The target is acyl carrier protein.

Target sequence: MAIEVVYERLTDILRDVFDDDALVARPGLAADQVPGWDSFAHLRLIFSVEKAFDVSFSASQMSGLKNVGELAELIDSKLSKQ

Starting binder: SPEEIAEELVNLIKELAKKEGLDPKEFLEELTKYFIKNAPEGIIESLLAHLKIIEENTSDEDMKEASAKAVEVLEEALAEAQ

Predicted starting complex, target first:
Amino acid sequence: MAIEVVYERLTDILRDVFDDDALVARPGLAADQVPGWDSFAHLRLIFSVEKAFDVSFSASQMSGLKNVGELAELIDSKLSKQ
Amino acid sequence: SPEEIAEELVNLIKELAKKEGLDPKEFLEELTKYFIKNAPEGIIESLLAHLKIIEENTSDEDMKEASAKAVEVLEEALAEAQ
């Protein structure tokens, strides 16, 4: 799956999780830039990604994500192992 | 409502644990440990708040007990950060 398609899917997921149609997935997007990105929203985001891409994340991976770019790279890494 | 929030959080924790192949109580323990280690303080504080909602409102006695233990661990970690 091309990385551009990963970002397109992440944009849809972010908009749904945060109820904000103006959001766009980009590498530098981080929790402190998005109102409502608390731990519950973070876990909802992770679960939505797991379902959309058919991947799984460990607790260590979930807790260590600093921005959407790291999330996209982690997704890409997991898809390359399928 | 807090009961609906608790139910949604409990179900989310169980689904994340299932995808990682872990028992939900074990997963919550790992999640708490790694969020303390890796996550920003604001995220840790929101996890604490959501676990208190579970502890106070869930009908799942195993998850109630696990959440109470996680709350104790999180409160100690936040106090030590002062």

Every structure and binding outcome here is a computer prediction, not a measurement.

We began with E20R, in the binder's first helix, where the glutamate rested against the target's S58. Predicted affinity was far higher, and this mutant became the running best. The arginine formed a salt bridge with the target's E50, hydrogen-bonded to the backbone of F57 and touched M62. Putting a positive charge in place of a negative one near E50 probably explains much of the gain.

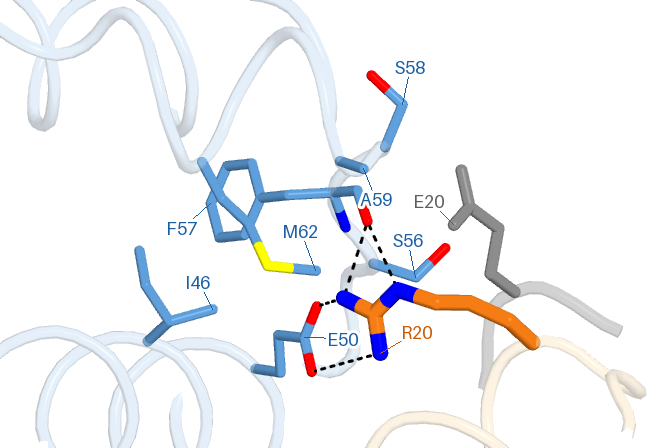
E20R near target E50, F57 and M62, with the old side chain gray, the new one orange and target residues blue. Throughout, dashed lines are the polar contacts of just the one model drawn; the description keeps to bonds found in a majority of the models.

Next came H50V, in helix 3. The histidine lay against the target's D38 and F40 and hydrogen-bonded to S39. By the model, this mutant was much less likely to bind. Valine only grazed S39 and F40, and was probably too short to fill the site, besides having no polar group to offer.

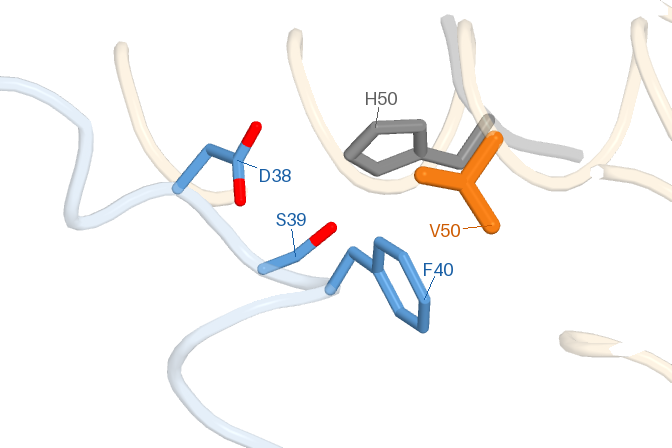
H50V beside target D38, S39 and F40.

E15K/F35W paired a change in helix 1, where E15 touched the target's F47, with one in helix 2, where F35 touched its H42 and S63. The mutant ranked worse. Lysine kept the F47 contact and tryptophan added S39 and L43, but the binder's E30 lost touch with A59, and its Y34 lost a backbone hydrogen bond with S63. The larger ring may have displaced helix 2, though neither change was tested alone.

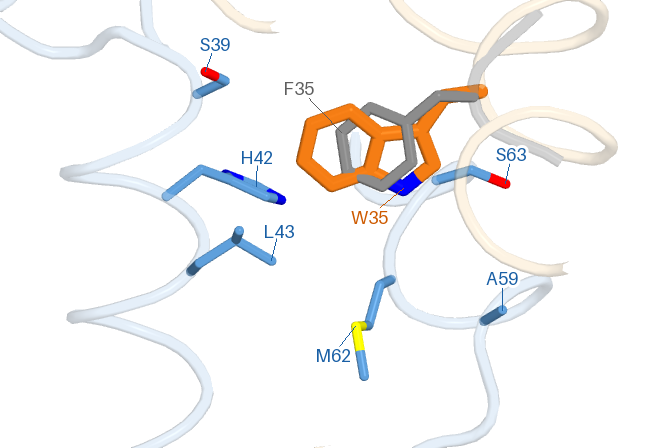
F35W among target S39, H42, L43 and S63.

With K19R, we returned to helix 1, where the lysine lay alongside the target's E50 and S56. The change was predicted to strengthen binding, and it joined E20R in the running best. Arginine leaned on F47, made a salt bridge with E50 and hydrogen-bonded to the backbones of E50 and V55. Since the charge was unchanged, the advantage likely came from the guanidinium group's reach and its ability to donate hydrogen bonds in several directions.

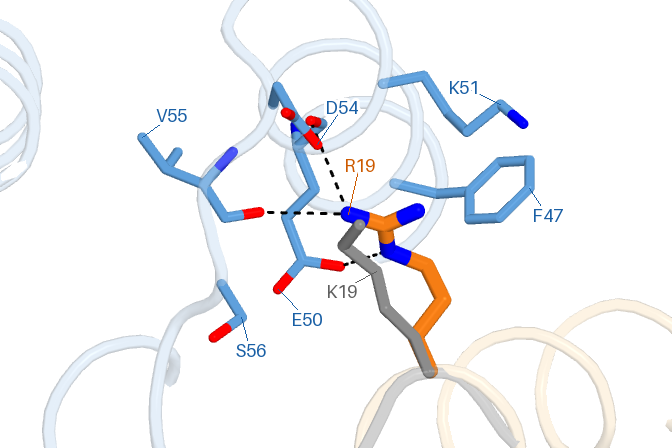
K19R with target F47, E50 and V55.

R20W replaced the arginine that engaged the target's E50, F57 and M62. Predicted affinity fell steeply. Tryptophan still hydrogen-bonded to the F57 backbone and covered S58, A59 and M62, but the salt bridge was gone, and the neighboring binder R19 lost its bond to the E50 backbone. Added bulk apparently could not substitute for charge.

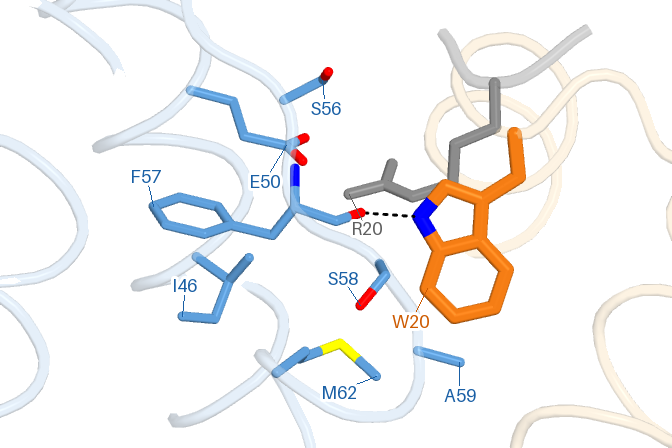
R20W near target E50, F57, S58, A59 and M62.

At the same position, R20K put lysine in place of the arginine that bridged to the target's E50. The ranking hardly moved, and arginine stayed. Lysine reproduced the salt bridge, the F57 backbone bond and the M62 contact. Taken with the glutamate and tryptophan results, this suggests that the position needs a long, positive side chain, and that either one will serve.

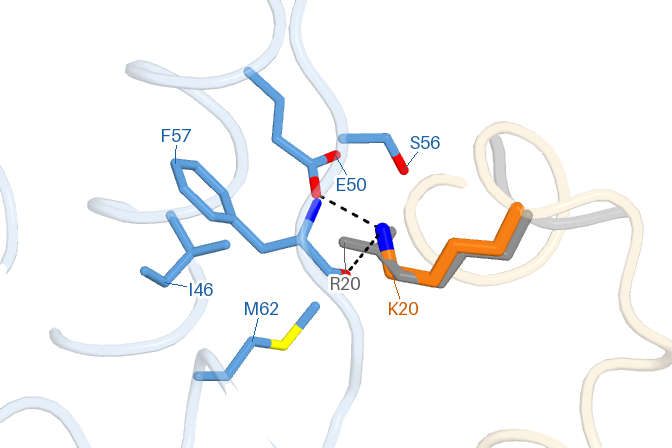
R20K with target E50, F57 and M62.

Then came L9V/I43F. In helix 1, L9 touched the target's F40, while I43, in helix 3, sat against its W37, D38 and S39. Predicted affinity was higher, and both changes entered the running best. Valine kept the F40 contact, and phenylalanine extended the isoleucine's footprint to A31 and H42. Nearby, the binder's S46 gained a hydrogen bond to D38, although its F35 lost H42 and M62. An aromatic ring filling this patch more fully is a plausible reason, but the two changes were never separated.

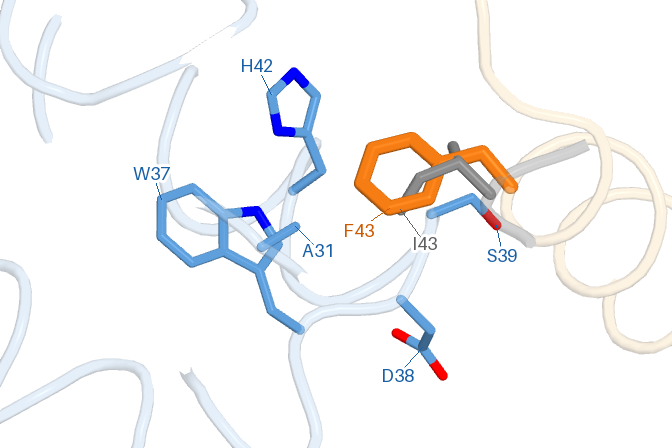
I43F among target A31, W37, D38, S39 and H42.

H50Y revisited the helix 3 histidine, which by now touched only the target's F40. The mutant was about as likely to bind, by the model, and histidine was retained. Tyrosine kept F40 and hydrogen-bonded to D38, but the binder's S46 lost its own bond to D38, and F43 lost contact with S39. These gains and losses may have canceled. Given the earlier valine result, a ring with a polar group seems to suit this site.

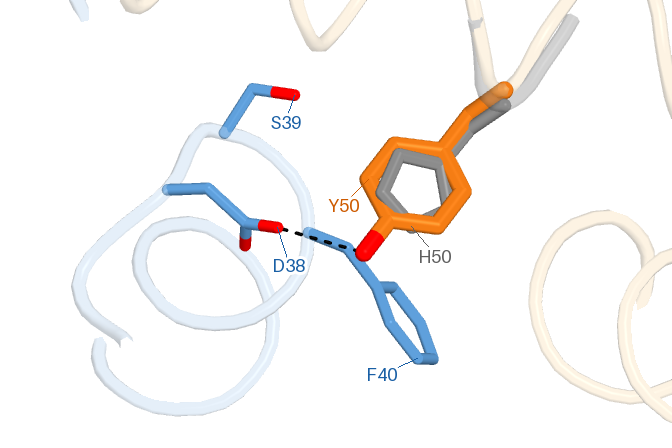
H50Y beside target D38, S39 and F40.

L48H, also in helix 3, changed a leucine with no lasting hold on the target. Predicted affinity was essentially unchanged, and leucine stayed. The histidine did not engage the target either, which probably explains the indifference.

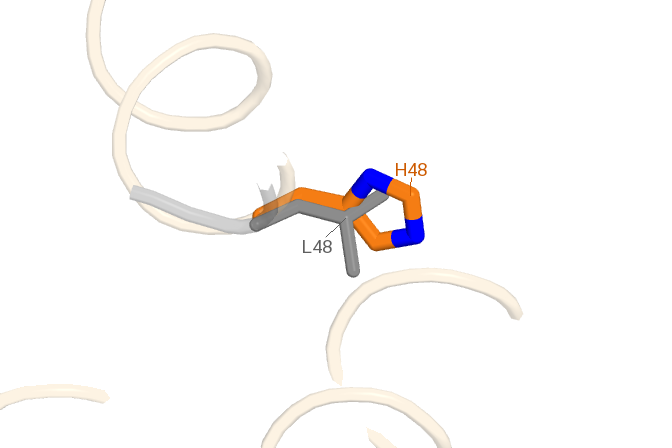
L48H, with no target residue close enough to draw.

In helix 4, A70Q replaced an alanine that lay away from the interface. This mutant ranked level with the running best and was set aside. Even the longer glutamine found no partner on the target.

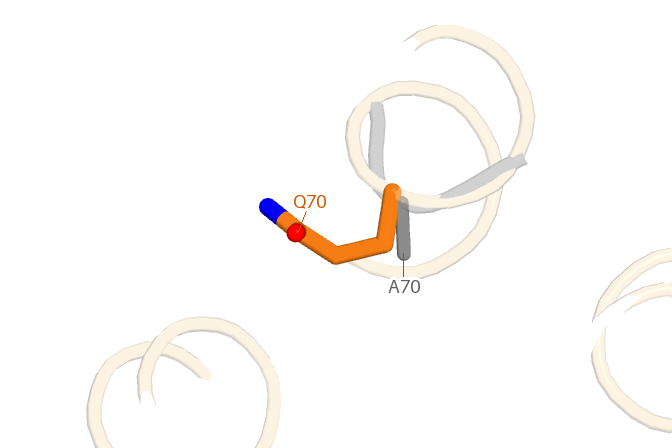
A70Q, with no target residue near enough to show.

H50Y/E76K combined tyrosine at the histidine touching the target's F40 with a charge reversal in helix 4, where E76 was clear of the target. The pair made little difference to predicted binding and was not kept. Tyrosine again bonded to D38, with the same losses at the binder's S46 and F43, and lysine stayed out of contact. Since H50Y alone had been neutral, E76K appeared to add nothing.

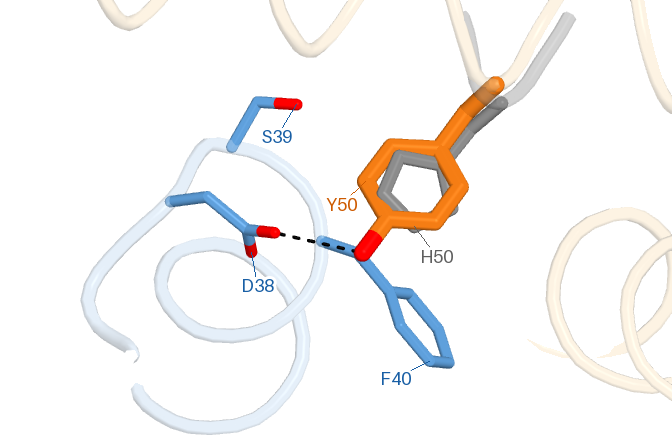
H50Y, from the double mutant, with target D38, S39 and F40.

E15A shortened the helix 1 glutamate that rested on the target's F47. Predicted affinity held steady, and the running best kept its glutamate. Alanine still touched F47, suggesting that this contact needs neither a charge nor a long side chain.

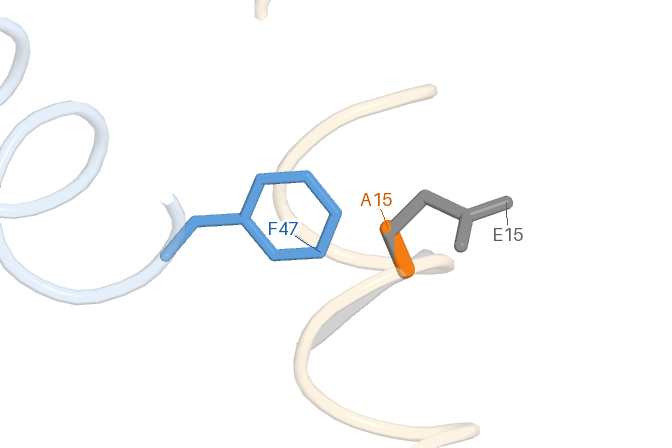
E15A next to target F47.

S67A removed a hydroxyl from helix 4, at a serine that made no regular contact with the target. The mutant ranked about the same and was not carried forward. Alanine also sat outside the interface, so there was presumably little to gain or lose.

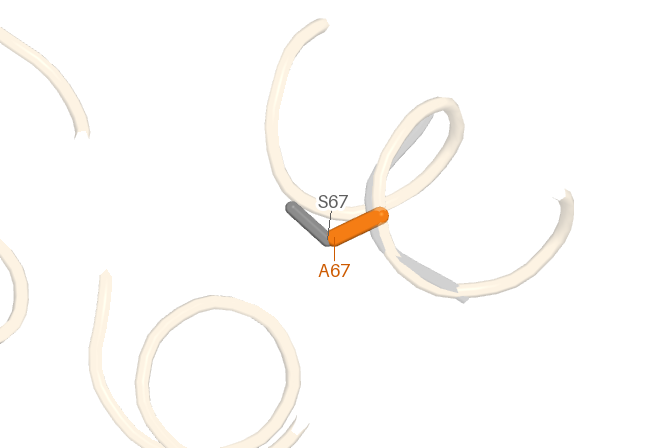
S67A, with no target residue in drawing range.

I44V trimmed a helix 3 isoleucine that, unlike the adjacent F43, did not engage the target. The model found binding no more or less likely, so isoleucine remained. Valine formed no persistent contact either, and the smaller side chain seemed to be tolerated.

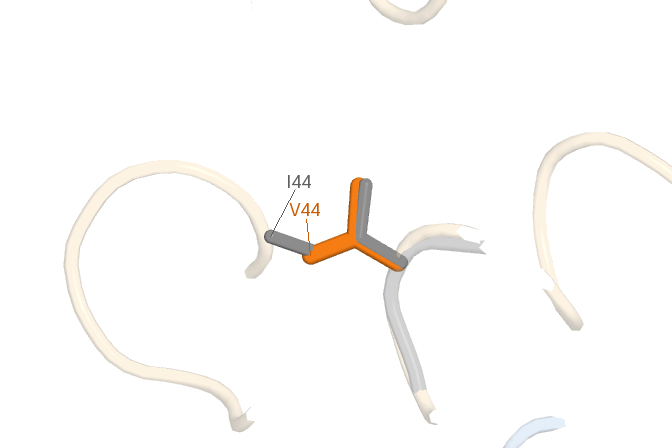
I44V, with no target residue nearby to draw.

R19P exchanged the helix 1 arginine that contacted the target's F47, E50 and V55. It was predicted to weaken binding, and arginine stayed. Proline held on to none of those partners. Losing the salt bridge and hydrogen bonds is the likely cause, and proline, which lacks a backbone NH, may also have strained the helix.

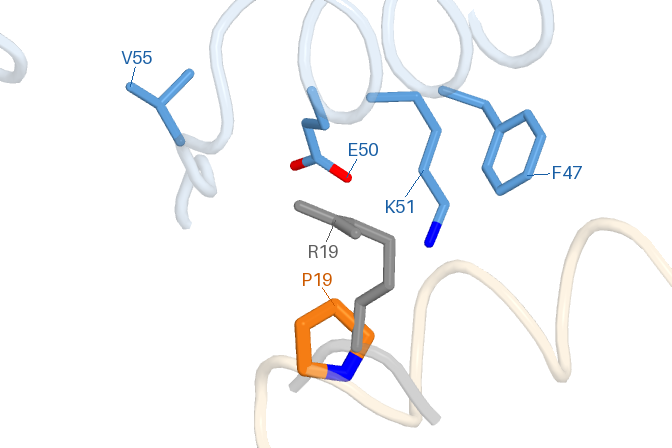
R19P near target F47, E50 and V55.

N38Q lengthened a helix 2 asparagine that touched and hydrogen-bonded to the target's S63. Predicted affinity was similar, and the change was not adopted. Glutamine kept S63, added hydrogen bonds to S60 and reached G64, while the binder's S46 lost its bond to D38. That loss may have offset the gains, but the contacts do not settle it.

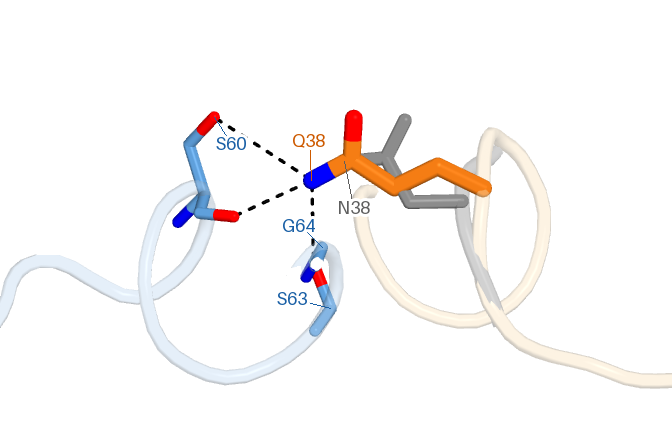
N38Q with target S60, S63 and G64.

The best design overall therefore carried L9V/K19R/E20R/I43F. It ranked far better than the starting binder, and the model was confident in its interface.

Final binder: SPEEIAEEVVNLIKELAKRRGLDPKEFLEELTKYFIKNAPEGFIESLLAHLKIIEENTSDEDMKEASAKAVEVLEEALAEAQ

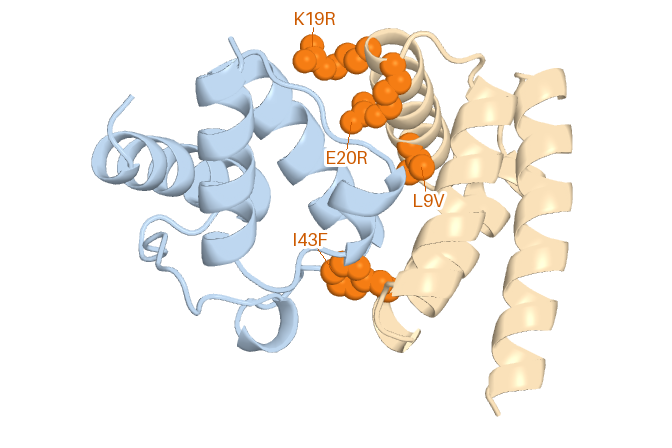
The final complex, with the target pale blue, the binder pale orange and the side chains changed from the start shown as orange spheres.

So what does this target want? Most clearly, the predictions favor positive charge beside its E50, with hydrogen bond donors for the nearby backbone: arginine at binder position 19, and arginine or lysine at 20. At position 50, they favor histidine or tyrosine against the target's F40. Phenylalanine at 43 appears to suit the patch around the target's W37 and H42, though it was only tested together with valine at 9.

The rest of the modelled interface is largely hydrophobic, with binder V9, L12, L16, F27 and L31 covering the target's F40, L43, F47 and M62. Binder Y34 and N38 hydrogen-bond with the target's S63, and S46 and L47 with its S39. Most of these positions were never varied, so their preferences are untested.

The predictions argue against glutamate or tryptophan at binder position 20, proline at 19, valine at 50, and the E15K/F35W pair. Changes away from the interface offered no predicted benefit, and new contacts did not reliably help when existing ones were lost.